# A nanobody against the strands and helices of a STAS domain

This site asks a binder to satisfy two kinds of chemistry at once. Aromatic and aliphatic side chains, which favor burial, lie among charged residues and backbone groups that need hydrogen-bond partners once water is displaced. The surface, built from strands, helices and their connecting loops, belongs to a STAS domain-containing protein from Gammaproteobacteria.

Target sequence: MVVDIYNIRLPNRFDFSHHKIFNQEIESLFKQSNVKEIHLDFSQVNYLDSSALGMLVLLSKKNEKLFGAKLSIKGAHGSAFEILEIAQMGRLYAFI

Starting nanobody: QVQLVESGGGSVQPGGSLRLSCVVSGYTSSIKGAGWFRQVPGKGLEWVSGIYLSRGSTYYADSVKGRFTISQDNAKNTVYLQMNSLKPEDTAMYYCAAGRAFGQLPEFYDYWGKGTQVTVSS

Every structure and effect described here comes from a structural model, so each is a plausible prediction that has not been checked by experiment. Residues are numbered sequentially along each chain, without an antibody numbering scheme.

The starting nanobody uses two loops. In CDR2, Tyr52 and Arg55 rest against target Phe81, while Tyr59 lies against target Glu85 and hydrogen-bonds to it. In CDR3, Phe102 and Gln104 form main-chain hydrogen bonds with target Phe95 and Gly90, respectively. Leu105 meets target Arg91, and Phe108 covers target Lys70, Leu92, Tyr93 and Ala94. Each candidate is built on the working design, the best so far, and compared with it.

## CDR3 along the target's strands

The first candidate makes two CDR3 substitutions, A101R and F102H, and is expected to enhance affinity greatly. Ala101 only grazes the target's C-terminal strand. Arginine reaches much farther, lying against target Lys70, Ala94 and Ile96 and hydrogen-bonding to Ser72 and the Leu71 backbone. His102 keeps the main-chain bond to target Phe95 and now also packs against that residue.

CDR2 adjusts too: Tyr52 engages target Ile96 and Ser57 meets target Phe81, while Arg55 leaves Phe81 and Tyr59 loses its hydrogen bond. Phe108 also parts from target Lys70. Arginine's aliphatic stem and polar tip seem well suited to this mixed surface, though the credit cannot be divided between the substitutions. Both enter the working design.

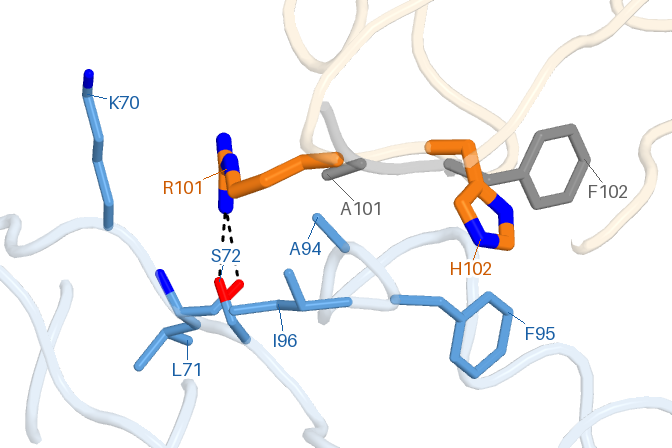
A101R and F102H, with old side chains in gray, new ones in orange, and target Lys70, Leu71, Ser72 and Ala94 to Ile96 in blue. Throughout, dashed lines are the polar contacts of just the one model drawn; the description keeps to bonds found in a majority of the models.

R101V with H102L, at the same positions, gives a large predicted loss. The model cannot place this nanobody reliably, so there are no new contacts to read. Valine has neither the reach nor the donors to replace arginine's bonds to target Leu71 and Ser72, which is one likely cause. Arg101 and His102 stay.

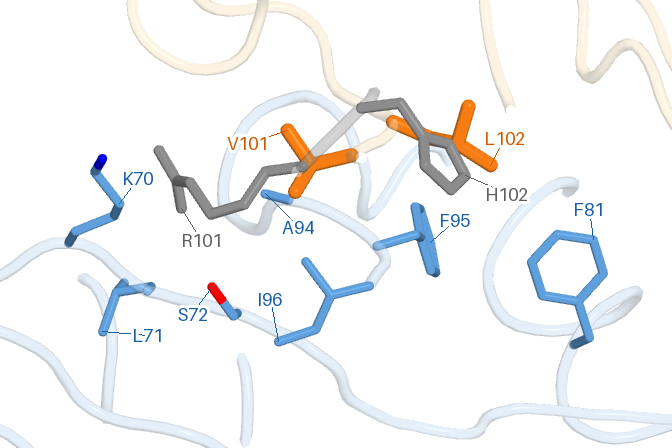
R101V and H102L beside target Lys70 to Ser72, Phe81 and Ala94 to Ile96.

## CDR2 against the Phe81 helix

With T58V and Y59S in CDR2, the modelled interface deteriorates sharply. Position 58 is marginal as either residue, but Tyr59 spans target Phe81, Glu85 and Phe95, whereas serine only brushes Glu85. The salt bridges from binder Lys65 to target Glu85 and from binder Arg100 to target Glu37 also disappear. A new hydrogen bond from Gln104 to target Gln88 does not compensate. Losing the ring that links helix and strand probably matters most, and the pair is dropped.

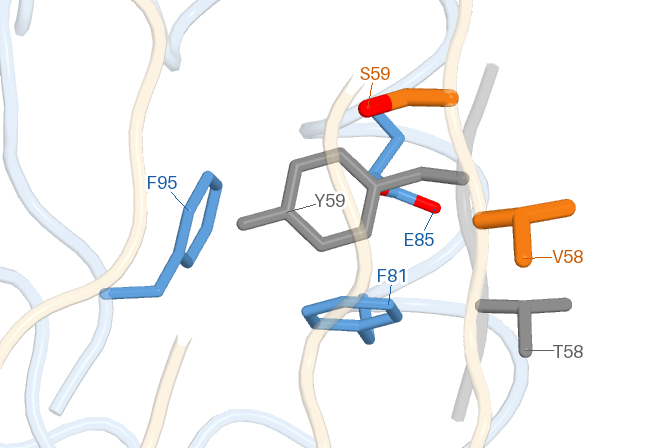
Y59S and T58V with target Phe81, Glu85 and Phe95.

## CDR3 around target Gly90 and Arg91

Combining R101S with Q104Y is predicted to diminish binding severely, and no dependable placement emerges. Serine is too short to reproduce the contacts of Arg101, and tyrosine replaces a glutamine that lies along target Gly90 and hydrogen-bonds to Arg91. Either could be responsible, and neither is kept.

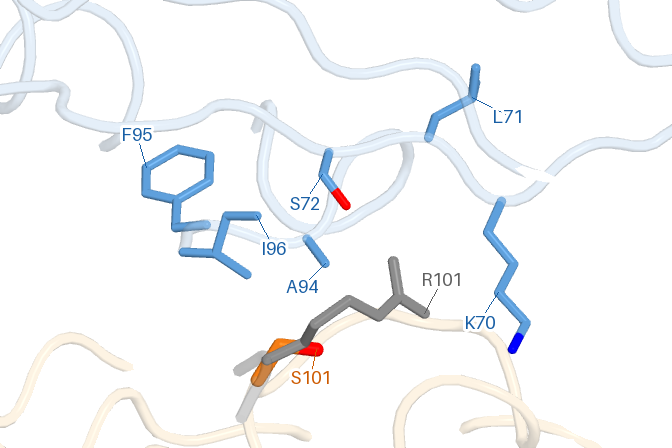
R101S among target Lys70 to Ser72 and Ala94 to Ile96.

The neighboring substitutions Q104L and L105V yield a predicted gain. Leu104 gives up glutamine's hydrogen bond to target Arg91, but keeps the main-chain bond to Gly90 and extends its packing from Gly90 and Arg91 to Gln88. The smaller Val105 still reaches target Arg91. In CDR2, Tyr52 no longer packs against target Ile96, nor Ser57 against Phe81.

A hydrogen bond to a surface arginine competes with water, so a close nonpolar fit may be worth more here, although the two substitutions are not tested separately. The working design now carries Arg101, His102, Leu104 and Val105.

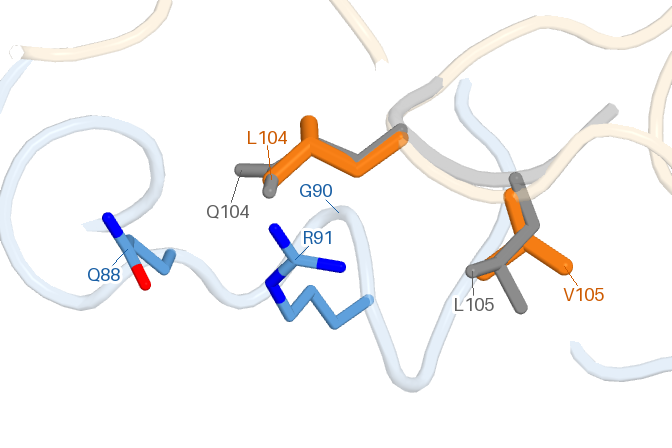
Q104L and L105V against target Gln88, Gly90 and Arg91.

## The flanks of CDR3

The next candidate pairs R101D with F108L and is expected to reduce affinity greatly. Binder Arg101 sits close to the like-charged target Lys70, so an acid might seem attractive, yet the model finds no convincing complex. Aspartate is short and cannot donate a side-chain hydrogen bond to a backbone carbonyl. Leucine, meanwhile, removes the ring that covers target Tyr93 and Ala94. Any electrostatic benefit appears to be outweighed, and the working design stands.

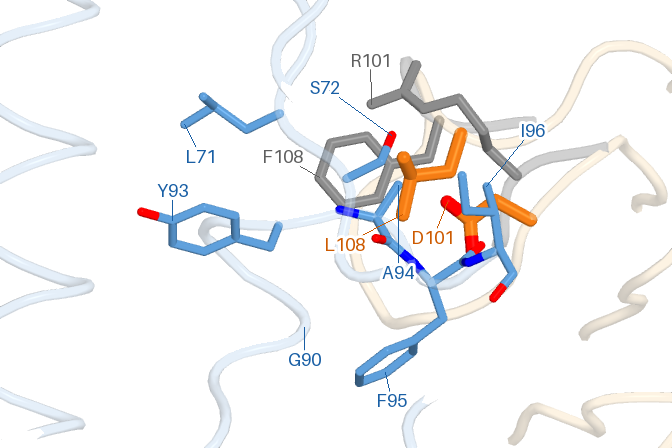
R101D and F108L, overlaid on the earlier design's pose, near target Leu71, Ser72 and Tyr93 to Ile96.

Tyrosine at both positions, R101Y and F108Y, brings a large predicted loss and leaves the binding geometry unresolved. Position 108 gains only a hydroxyl, so suspicion falls on position 101, where a rigid ring may fail to follow arginine's path to target Leu71 and Ser72. The hydroxyl could also contribute. Both are set aside.

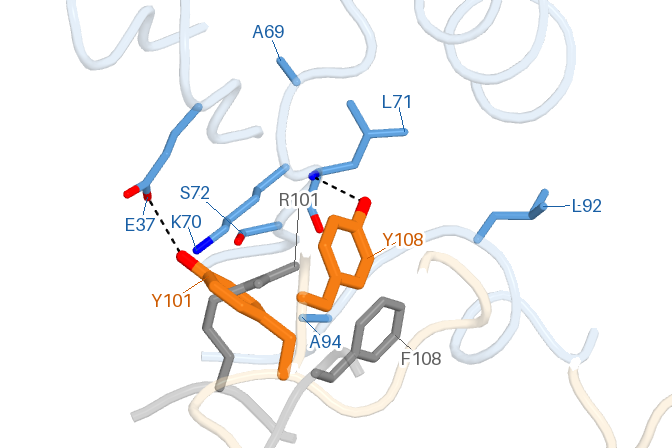
R101Y and F108Y with target Glu37, Ala69 to Ser72, Leu92 and Ala94.

When R100L accompanies H102Y, binding is predicted to diminish steeply. Leucine cannot keep the salt bridge from Arg100 to target Glu37, and tyrosine needs more room than histidine beside target Phe95. Without a trustworthy structure, these remain possible explanations only. The candidate is discarded.

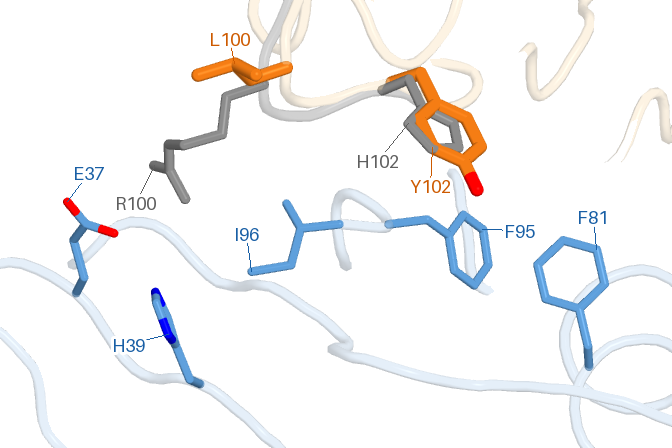
H102Y and R100L near target Glu37, His39, Phe81, Phe95 and Ile96.

S57D in CDR2, together with R100I, is expected to reduce affinity. Position 57 skims target Phe81 as either serine or aspartate. Ile100 exchanges the salt bridge to target Glu37 for a glancing approach to Phe95 and Ile96. The complex therefore still forms in the model without that charge pair, but its absence plausibly explains the decline. Ser57 and Arg100 remain.

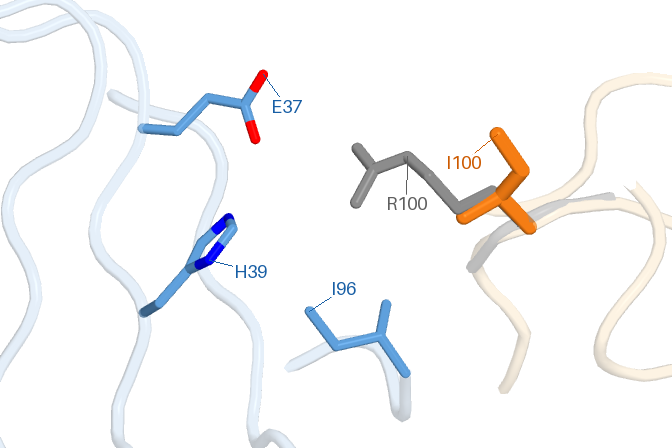
R100I beside target Glu37, His39 and Ile96.

R101W and F108W put tryptophan on both sides of the loop, and the modelled interface deteriorates drastically, with no settled orientation. The indoles may be too bulky for the surface around target Ala94, and tryptophan cannot mimic arginine's flexible stem and forked polar tip. Neither is adopted.

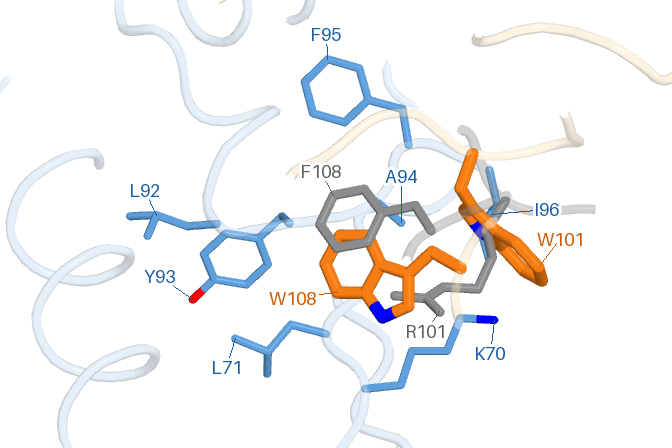
R101W and F108W with target Lys70, Leu71 and Leu92 to Ile96.

## Where the loops meet at target Phe81 and Phe95

For S57H in CDR2 and G103N in CDR3, the predicted loss is large. Both original residues make only light contact, Ser57 with target Phe81 and Gly103 with target Gly90 and Phe95, so lost contacts do not explain why the model fails to seat this candidate. Larger side chains may crowd the interface, or the loop may need glycine's backbone freedom. The small residues are retained.

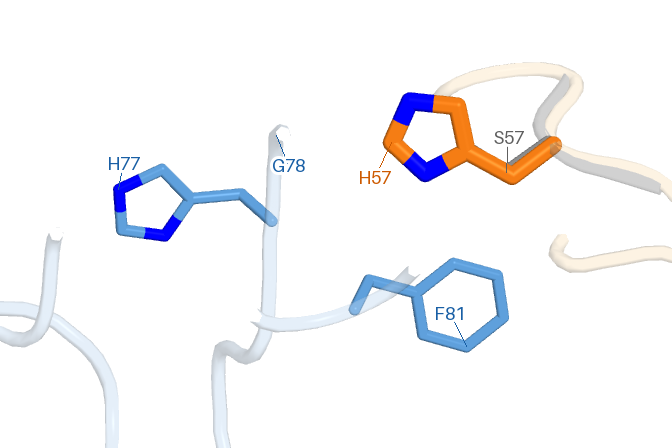
S57H, superposed on the earlier design's pose, by target His77, Gly78 and Phe81.

Y52R with R100P is predicted to diminish binding greatly, and the arrangement of the complex becomes uncertain. Binder Tyr52 rests against target Phe81 and Phe95, an aromatic patch where arginine would bring a charge that is costly to bury. Proline removes the partner of target Glu37 and may also distort CDR3. The working design is unchanged.

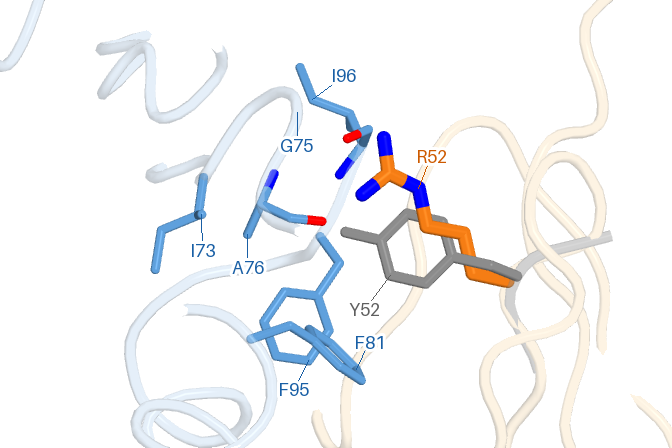
Y52R, placed on the earlier design's pose, among target Ile73, Ala76, Phe81 and Phe95.

Y52R returns alongside L104G, a combination expected to reduce affinity sharply. Again no reliable complex results. Glycine strips away the side chain that covers target Gln88, Gly90 and Arg91. That both Arg52 candidates fare poorly suggests a preference for tyrosine, but each carries a second drastic substitution. This one is also rejected.

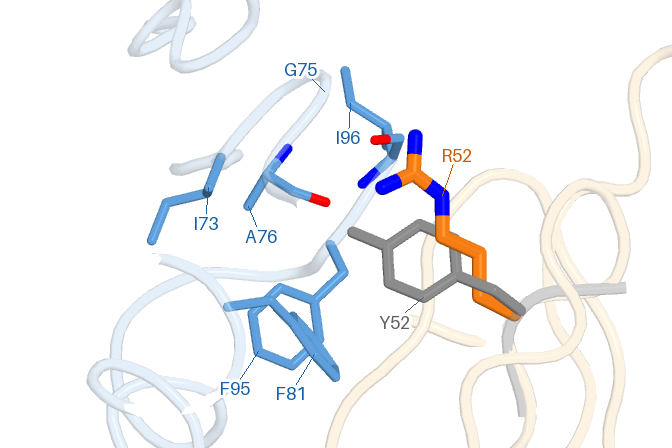
Y52R, laid over the earlier design's pose, with target Gly75, Ala76, Phe81, Phe95 and Ile96.

## The middle of CDR3

H102F restores the starting residue while L104W enlarges a nearby one, and the result is a large predicted loss with no credible binding mode. Phenylalanine supports the main-chain bond to target Phe95 in the starting design, so it is not inherently incompatible. Tryptophan may overfill the space by target Gly90, though giving up histidine's packing could also cost something. His102 and Leu104 stay.

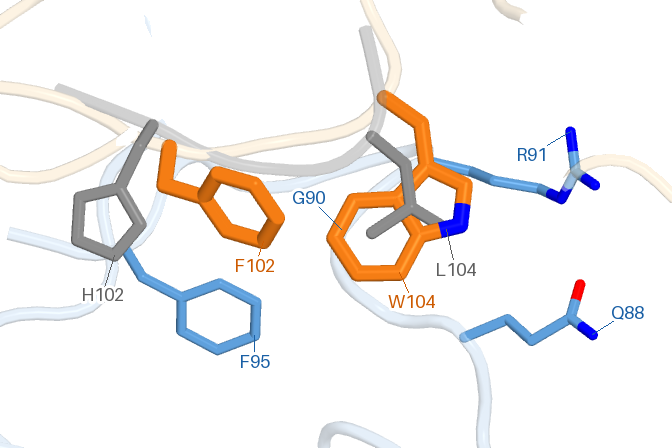
L104W and H102F against target Gln88, Gly90, Arg91 and Phe95.

With two lysines, R100K and L104K, the modelled interface deteriorates markedly. Lys100 keeps the positive charge but does not form the salt bridge to target Glu37, suggesting that arginine's reach and shape matter. Lys104 holds on to target Gly90 but loses the packing against Gln88 and Arg91, perhaps repelled by the latter. The nanobody shifts, and its Tyr59 comes away from target Phe95. Neither lysine is carried forward.

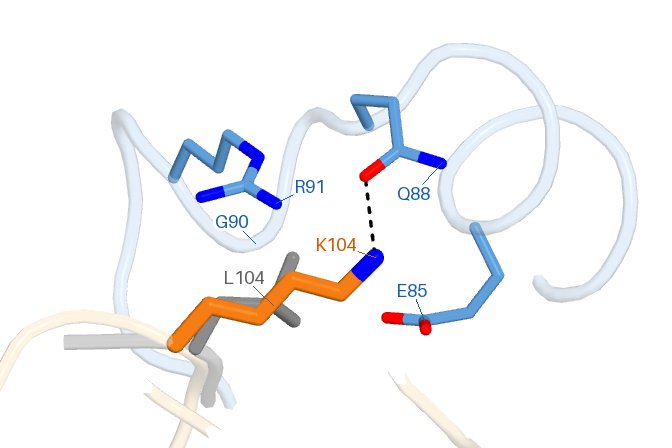
L104K near target Glu85, Gln88, Gly90 and Arg91.

Shortening two side chains through T58A and H102S is predicted to diminish binding heavily, and the model cannot settle on a placement. Thr58 hardly reaches target Phe81 and Glu85, so removing the histidine ring from target Phe95 is the more direct explanation. Threonine could still help to shape CDR2. Both substitutions are dropped.

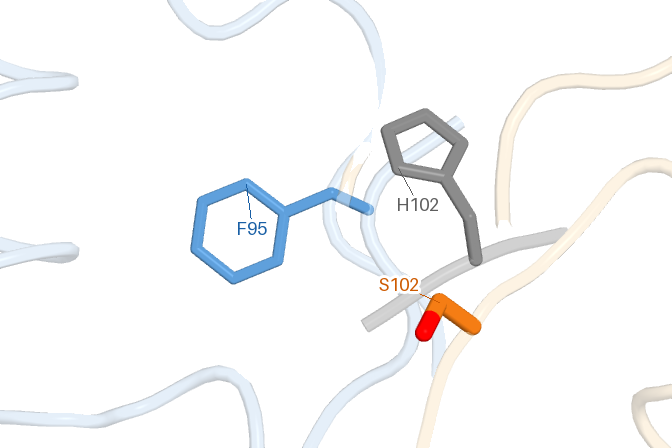
H102S beside target Phe95.

## The binder's aromatic side chains

Y59L and F108G remove a ring from each loop, at a large predicted loss. Leucine is unlikely to span target Phe81, Glu85 and Phe95 as tyrosine does, and glycine offers no side chain to target Tyr93 and Ala94. The resulting structure is too uncertain to show which matters more, and the working design keeps both rings.

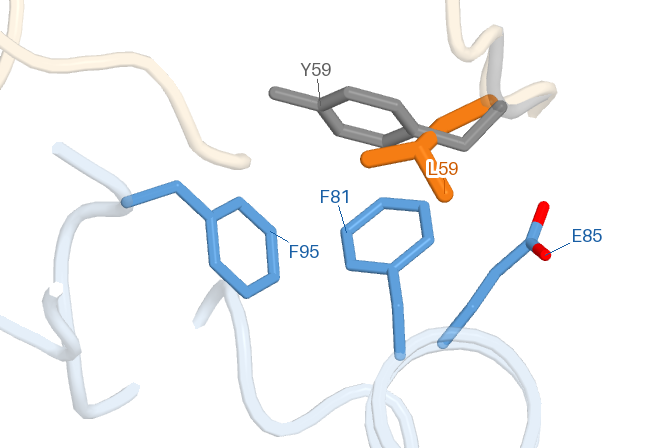
Y59L, overlaid on the earlier design's pose, with target Phe81, Glu85 and Phe95.

The candidate carrying T58K and F108I is expected to reduce affinity severely. Lysine might in principle pair with nearby target Glu85, but no well-defined complex supports that idea. Branched isoleucine may be a poor replacement for a flat ring against target Tyr93 and Ala94. The pair is not retained.

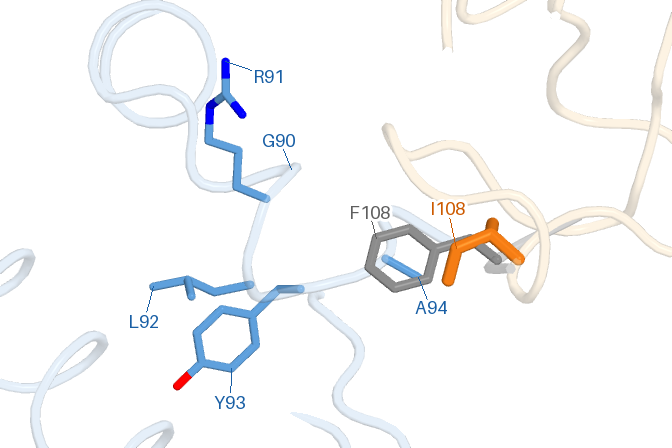
F108I alongside target Gly90, Arg91, Leu92, Tyr93 and Ala94.

Under Y52Q and L104I, the modelled interface deteriorates greatly and loses its defined orientation. Glutamine withdraws the aromatic surface from target Phe81 and Phe95. Isoleucine matches leucine in size, but branches next to the backbone and could disturb the main-chain bond to target Gly90. The working design stays as it is.

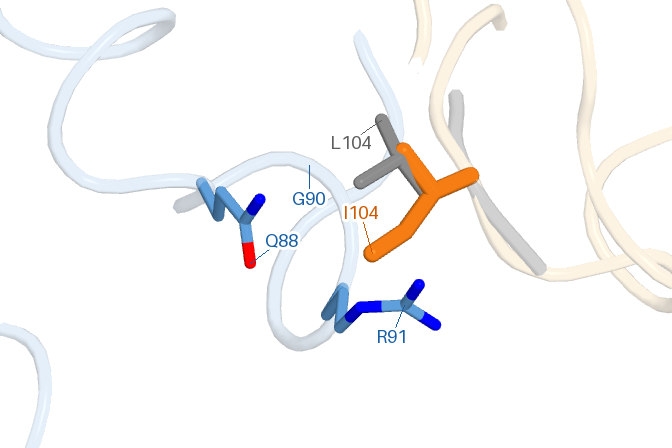
L104I, superposed on the earlier design's pose, with target Gln88, Gly90 and Arg91.

## The whole interface

The best design overall carries A101R, F102H, Q104L and L105V, which together are predicted to boost binding greatly over the start. Its interface is modelled with confidence, and includes a hydrogen bond from binder Arg55 to the backbone of target Ala76.

Final nanobody: QVQLVESGGGSVQPGGSLRLSCVVSGYTSSIKGAGWFRQVPGKGLEWVSGIYLSRGSTYYADSVKGRFTISQDNAKNTVYLQMNSLKPEDTAMYYCAAGRRHGLVPEFYDYWGKGTQVTVSS

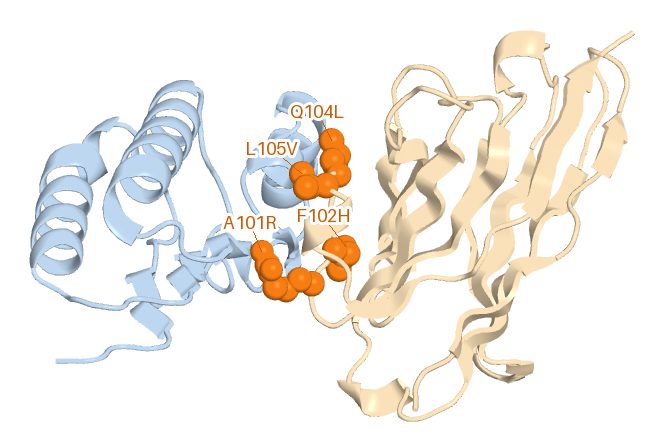
The final complex, with the target in pale blue, the nanobody in pale orange and the side chains that differ from the start as orange spheres.

The predictions favor a CDR3 whose backbone bonds to target Phe95 and Gly90 through positions 102 and 104. Around that framework, they favor arginine at 101, long enough to cross target Ala94 and Ile96 and bond to Leu71 and Ser72 despite the nearby Lys70. A compact histidine ring suits 102, and moderate aliphatic side chains, leucine at 104 and valine at 105, suit the surface around target Arg91. Arginine at 100 supplies the partner for target Glu37.

The model also prefers aromatic cover on either side: binder Tyr52 and Tyr59 over target Phe81 and Phe95, and binder Phe108 over target Tyr93 and Ala94. It disfavors removing those rings, replacing Arg100 or Arg101, enlarging Gly103, or placing a bulky aromatic or a positive charge at 104. Because every substitution comes paired with another, these preferences are firmer for the combination than for any single position.